# Mutating an antibody against ribosomal silencing factor RsfS

The starting design is an antibody Fv whose loops sit across helices, a strand and adjoining loops of the ribosomal silencing factor RsfS from Thermotogota.

Target sequence: MDGNIREIVKILYDKEAADIVLLDVSEVSNLTSYFVIATANSDPHMEALRDGILDFLEKHNVPVIYYDKGKGYDWMVIDCGYFIVHIFSNRGREFYALEDLWLNAKRYDVEEIISL

Starting design: VH: DVQLQESGPSLVKPSQTLSLTCSVTGDSVTSGAWSWIRKFPGNRLEYMGYVDYRGRTVYNPSLKSRISITRDTSKNQYYLDLNSVTTEDTATYYCANLSRQYWGQGTLVTVSA VL: DIVLTQSPATLSVTPGNSVSLSCRASQSIRYDLHWYQQKSHESPRLLIKYAYQRVSGIPSRFRGRGRGTRFRLSINSVETEDFGMYFCQQRKKRTKTFGGGTKLEIK

Numbering is sequential along each chain, with no antibody scheme applied. The heavy chain gathers around target Tyr13 and Asp14 and reaches the helix from Glu111 to Ser115. The light chain brings positive charges to target Asp19, Asp100, Asp109 and Glu111, and lays tyrosines against Leu103 and Arg107.

Every structure and binding verdict here is a prediction from a modeled interface, not a measurement.

## Heavy-chain arginine 54 to methionine and arginine 56 to proline

Problem: Does this double variant enhance binding to the target?

Solution: No, it reduces predicted binding. Both arginines form salt bridges with target Asp14. Heavy-chain Met54 instead rests against target Lys10, Tyr13 and Ile114, while heavy-chain Pro56 finds no steady partner. The new packing apparently cannot replace the lost polar contacts, though proline may also strain the loop.

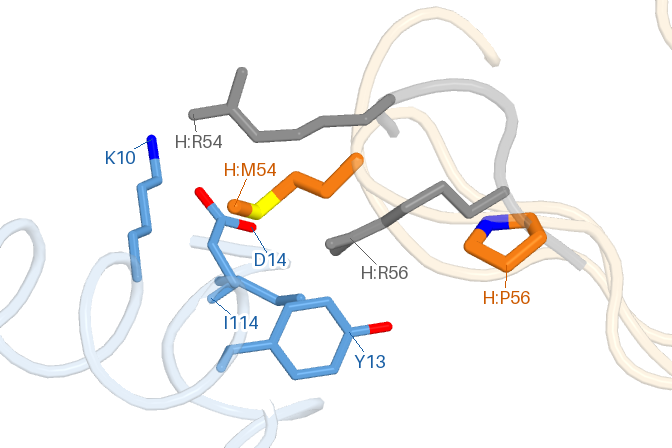
Heavy-chain arginine 54 to methionine and arginine 56 to proline, with old side chains gray, new ones orange, and target Lys10, Tyr13, Asp14 and Ile114 blue. Throughout, dashed lines are the polar contacts of just the one model drawn; the text goes by what most predictions agree on, which may be fewer bonds.

## Heavy-chain leucine 98 to threonine

Problem: Does threonine here compromise recognition of the target?

Solution: No, predicted recognition is unaffected. Neither side chain touches the target consistently, which probably explains the indifference. The starting design remains the running best.

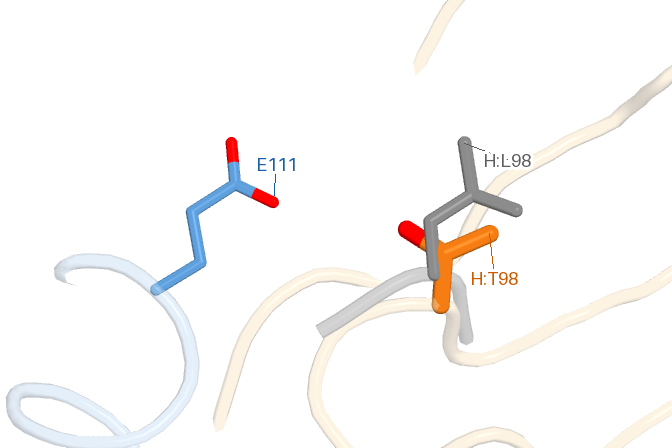
Heavy-chain leucine 98 to threonine, with target Glu111.

## Heavy-chain arginine 54 to lysine

Problem: Is binding enhanced by the lysine variant?

Solution: No, it is predicted to be essentially unaltered. Lysine, also long and positive, keeps arginine's packing and salt bridge with target Asp14. Arginine stays.

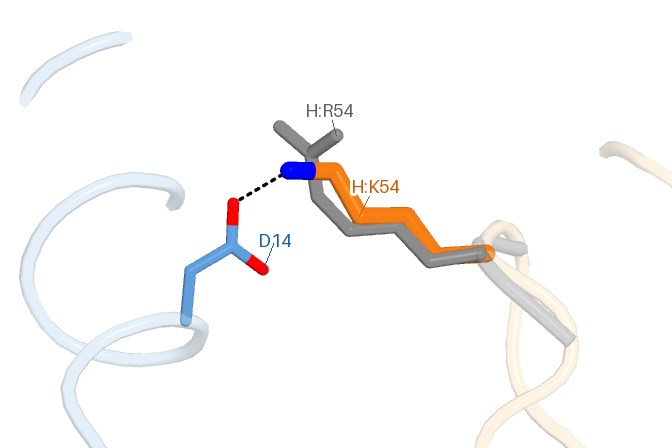
Heavy-chain arginine 54 to lysine, with target Asp14.

## Light-chain aspartate 32 to lysine

Problem: Is the binder improved by this charge reversal?

Solution: It appears not; modeled binding worsens. The aspartate sits near the like-charged target Asp19 but pairs with target Arg107. Lysine gives up that pairing to bridge to Asp19, while light-chain Lys92 loses its own Asp19 bridge. The two lysines may be competing for one partner.

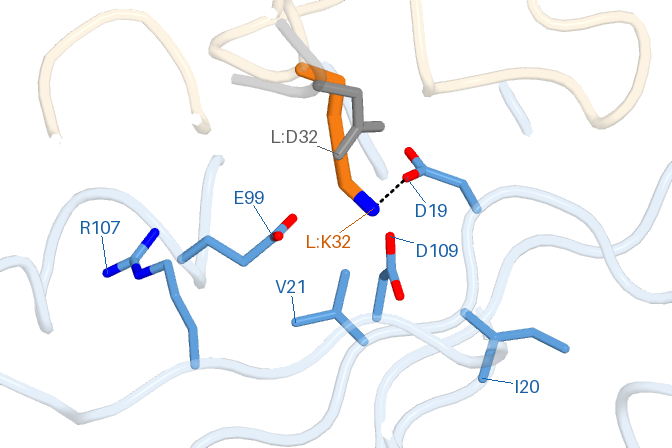
Light-chain aspartate 32 to lysine, with target residues including Asp19 and Arg107.

## Heavy-chain aspartate 52 to glutamate and light-chain aspartate 32 to proline

Problem: Do these mutations render the binder less effective?

Solution: Yes, it is predicted to be far less effective. The longer glutamate still touches target Tyr13 but loses aspartate's hydrogen bond to it. Proline drops the salt bridge to target Arg107 and only grazes Asp19. Bridges from heavy-chain Arg56 and light-chain Lys92 also vanish. Neither mutation can be blamed alone.

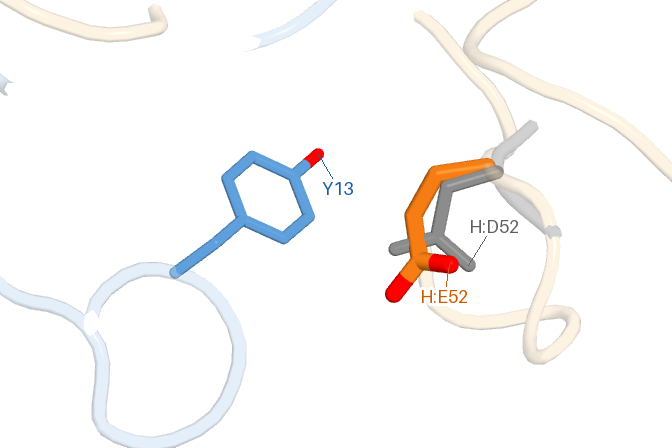
Heavy-chain aspartate 52 to glutamate, with target Tyr13.

## Heavy-chain glycine 32 to tyrosine and arginine 54 to tyrosine

Problem: After gaining two tyrosines, how well does the antibody bind?

Solution: Probably less well than before, by prediction. Where glycine only brushes the target, heavy-chain Tyr32 leans on target Ser115. Heavy-chain Tyr54 contacts target Tyr13 and Asp14, trading the salt bridge for a hydrogen bond. Neighboring heavy-chain Tyr53 loses contacts with those same residues, suggesting that added bulk displaces it.

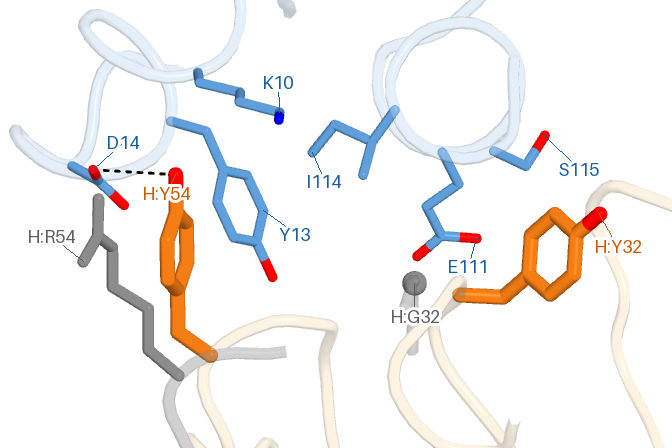
Heavy-chain glycine 32 to tyrosine and arginine 54 to tyrosine, with target residues including Tyr13, Asp14 and Ser115.

## Heavy-chain glycine 32 to glutamine and light-chain tyrosine 50 to glycine

Problem: Does this two-chain variant enhance binding?

Solution: Yes, it enhances predicted binding. Glutamine settles against target Ser115, and heavy-chain Arg100 gains packing and a backbone hydrogen bond there as heavy-chain Ser31 loses its own bond. The new glycine gives up tyrosine's packing on target Arg107 and Asp109. A closer fit around Ser115 may outweigh that loss, but the two effects cannot be separated. Both mutations enter the running best.

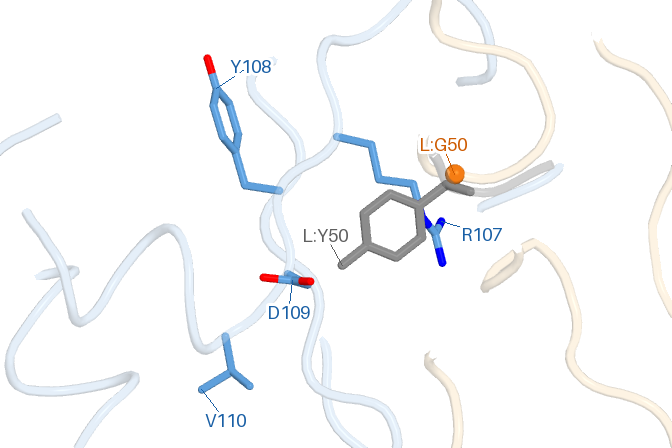
Light-chain tyrosine 50 to glycine, with target Arg107 through Val110.

## Heavy-chain serine 31 to asparagine and arginine 56 to tyrosine

Problem: Does this pair compromise recognition?

Solution: Yes, modeled recognition is compromised. Serine only skims target Ile114 and Ser115, whereas arginine bridges to target Asp14, and neither replacement holds a contact. The lost bridge is a plausible cause, although heavy-chain Arg100 also loses its hydrogen bond to target Ser115.

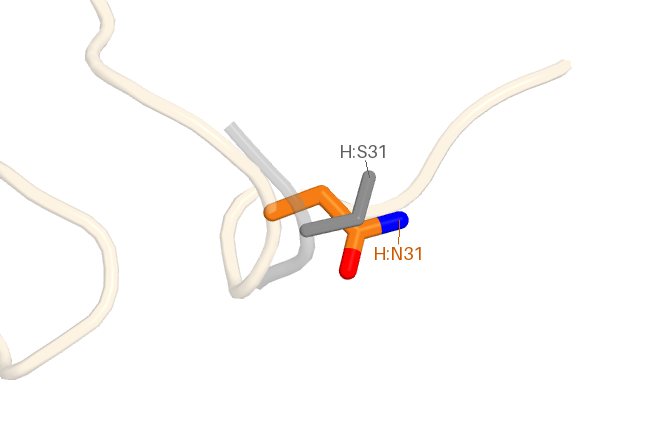
Heavy-chain serine 31 to asparagine, with no target residue close enough to draw.

## Heavy-chain tyrosine 53 to glutamine

Problem: Is binding enhanced by the glutamine variant?

Solution: No, predicted binding is greatly diminished. Tyrosine lies against target Lys10, Tyr13 and Ile114 and hydrogen-bonds to Asp14. Glutamine offers only a hydrogen bond to the Ile114 backbone, and heavy-chain Asp52 loses its bond to target Tyr13. The broad ring seems to anchor the antibody across two helices.

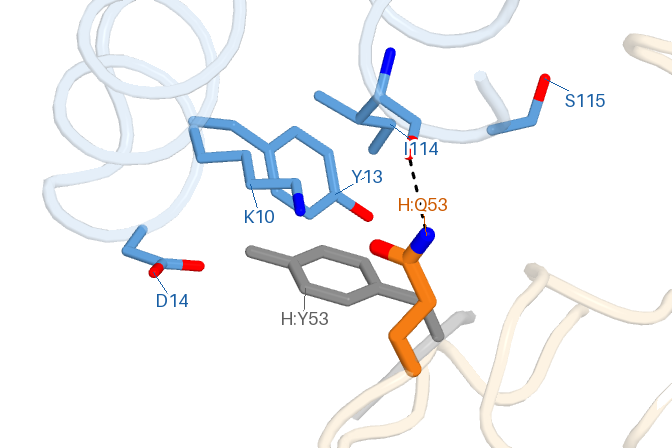
Heavy-chain tyrosine 53 to glutamine, with target Lys10, Tyr13, Asp14, Ile114 and Ser115.

## Heavy-chain alanine 33 to phenylalanine

Problem: Is the binder improved by phenylalanine here?

Solution: It appears so; computed binding improves. Alanine scarcely reaches target Glu111, while phenylalanine presses against target Tyr13, Glu111 and Ile114. The ring likely fills spare room and buries nonpolar surface. It joins the running best.

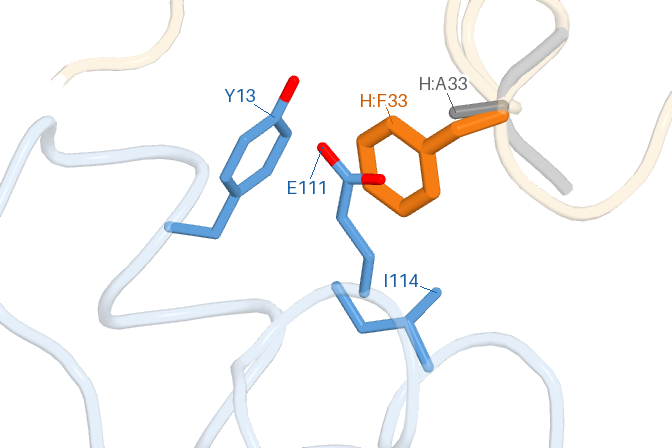
Heavy-chain alanine 33 to phenylalanine, with target Tyr13, Glu111 and Ile114.

## Light-chain glutamine 53 to methionine

Problem: Does methionine render the binder less effective?

Solution: No, it is predicted to be about equally effective. Both side chains touch target Arg107. Methionine loses the hydrogen bond to that residue's backbone but adds packing against target Lys106, apparently an even trade. Glutamine stays.

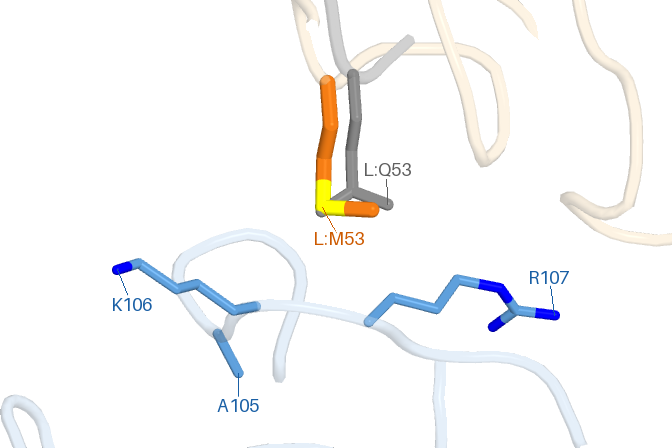
Light-chain glutamine 53 to methionine, with target Ala105, Lys106 and Arg107.

## Heavy-chain glutamine 32 to asparagine and light-chain tyrosine 31 to aspartate

Problem: After these mutations, how well does the antibody bind?

Solution: Probably far less well, the prediction says. Asparagine preserves the contact with target Ser115. The tyrosine, however, covers target Glu99, Asp100, Leu103 and Arg107, while aspartate reaches only Arg107, forming a salt bridge. Lost packing and a negative charge near acidic residues are likely costs, though neither mutation is tested alone.

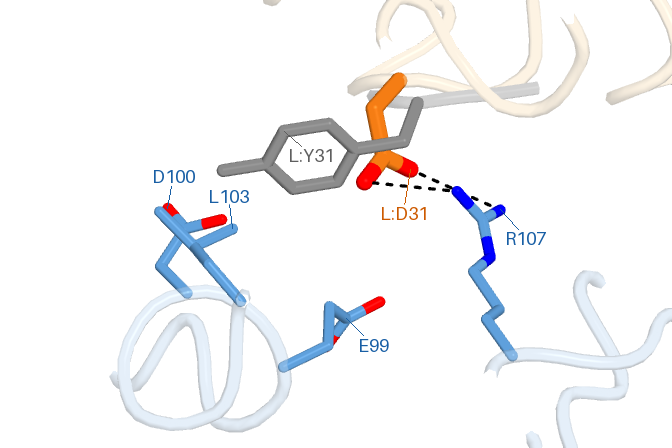
Light-chain tyrosine 31 to aspartate, with target Glu99, Asp100, Leu103 and Arg107.

## Heavy-chain arginine 54 to asparagine

Problem: Does the asparagine variant enhance binding?

Solution: No, predicted binding is about the same. A hydrogen bond to target Asp14 replaces arginine's packing and salt bridge. Charge here therefore seems dispensable, at least with heavy-chain Arg56 present. The running best keeps arginine.

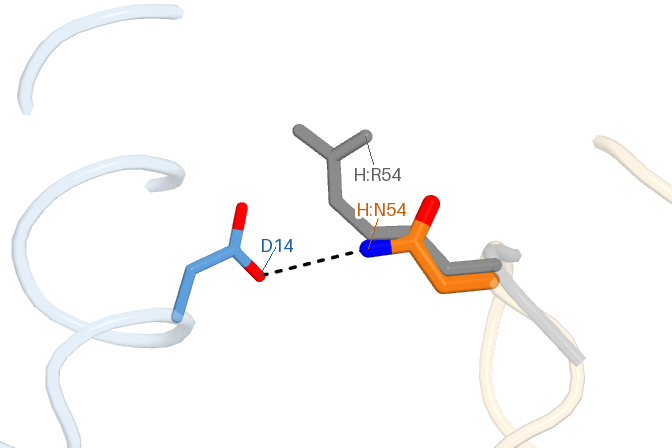
Heavy-chain arginine 54 to asparagine, with target Asp14.

## Light-chain tyrosine 31 to phenylalanine

Problem: Does removing this hydroxyl compromise recognition?

Solution: No, modeled recognition is unaffected. Phenylalanine loses the hydrogen bond to target Asp100 but still covers Glu99, Asp100, Leu103 and Arg107, suggesting that the ring does the work. Tyrosine is retained.

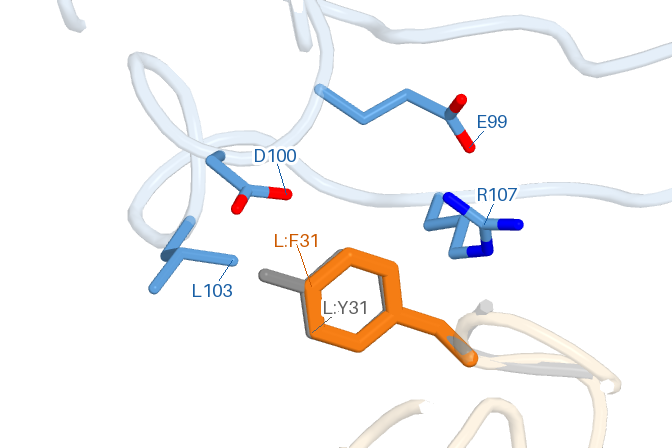
Light-chain tyrosine 31 to phenylalanine, with target Glu99, Asp100, Leu103 and Arg107.

## Light-chain arginine 94 to histidine

Problem: Is binding enhanced by the histidine variant?

Solution: No, computed binding is essentially unaltered. Histidine stays against target Tyr13 without arginine's hydrogen bond to its backbone, so that bond probably adds little. The mutation is not carried forward.

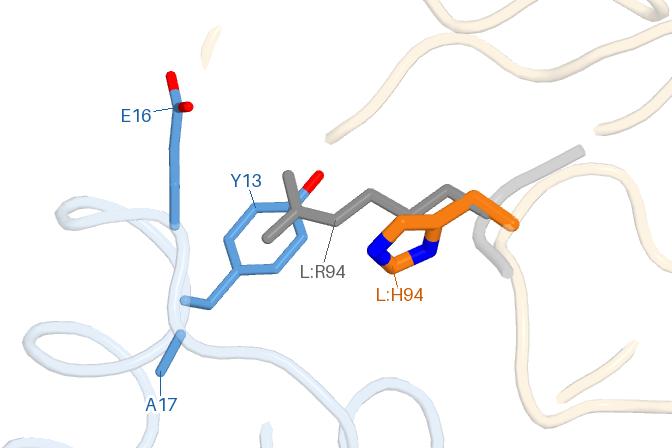
Light-chain arginine 94 to histidine, with target Tyr13, Glu16 and Ala17.

## Heavy-chain serine 99 to alanine

Problem: Is the binder improved by alanine here?

Solution: It appears so; predicted binding strengthens. Serine touches target Glu111 and hydrogen-bonds to Ser115, whereas alanine nestles against target Glu111 and Glu112. A small nonpolar group may fit better, but light-chain Arg91 also loses its bridge to target Glu111, so the contacts do not fully explain the gain. Alanine is kept.

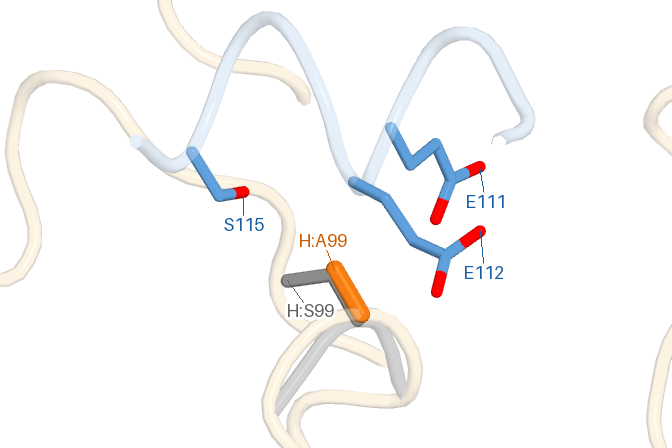
Heavy-chain serine 99 to alanine, with target Glu111, Glu112 and Ser115.

## The final design

The overall best combines heavy-chain glycine 32 to glutamine, alanine 33 to phenylalanine and serine 99 to alanine with light-chain tyrosine 50 to glycine. It is predicted to bind far better than the start, and its interface is modeled with confidence.

Final design: VH: DVQLQESGPSLVKPSQTLSLTCSVTGDSVTSQFWSWIRKFPGNRLEYMGYVDYRGRTVYNPSLKSRISITRDTSKNQYYLDLNSVTTEDTATYYCANLARQYWGQGTLVTVSA VL: DIVLTQSPATLSVTPGNSVSLSCRASQSIRYDLHWYQQKSHESPRLLIKGAYQRVSGIPSRFRGRGRGTRFRLSINSVETEDFGMYFCQQRKKRTKTFGGGTKLEIK

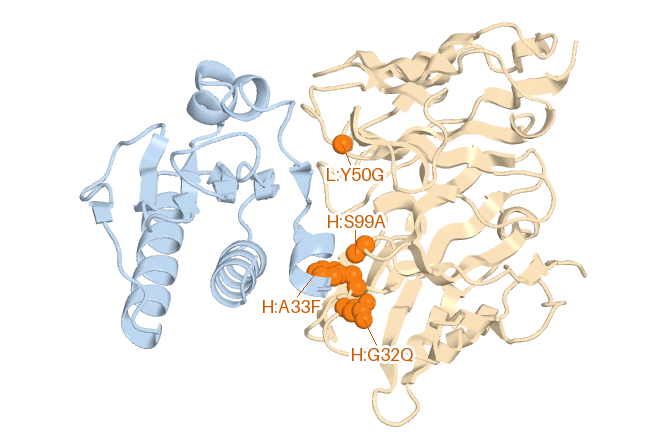
The final complex, with the target pale blue, the binder pale orange and side chains that differ from the start as orange spheres.

## What RsfS wants from a binder

The predictions favor aromatic rings on two patches. Heavy-chain Phe33 and Tyr53 cover target Tyr13 and Ile114, while tyrosine or phenylalanine at light-chain 31 covers the surface around target Leu103 and Arg107. Along the target helix from Glu111 to Ser115, they favor alanine over serine at heavy-chain 99. Glutamine at heavy-chain 32 is supported only together with glycine at light-chain 50.

Polar partners surround these patches. The favored designs keep heavy-chain Asp52 on target Tyr13, heavy-chain Arg56 on target Asp14, light-chain Asp32 on target Arg107 and light-chain Lys92 on target Asp19, though much of that evidence comes from paired mutations. There is more freedom at heavy-chain 54, which accepts arginine, lysine or asparagine, and the substitutions tried at heavy-chain 98 and light-chain 53 and 94 change little.

The predictions argue against replacing the anchoring rings with smaller polar side chains, removing both arginines from target Asp14, or adding a salt bridge at the expense of existing ones.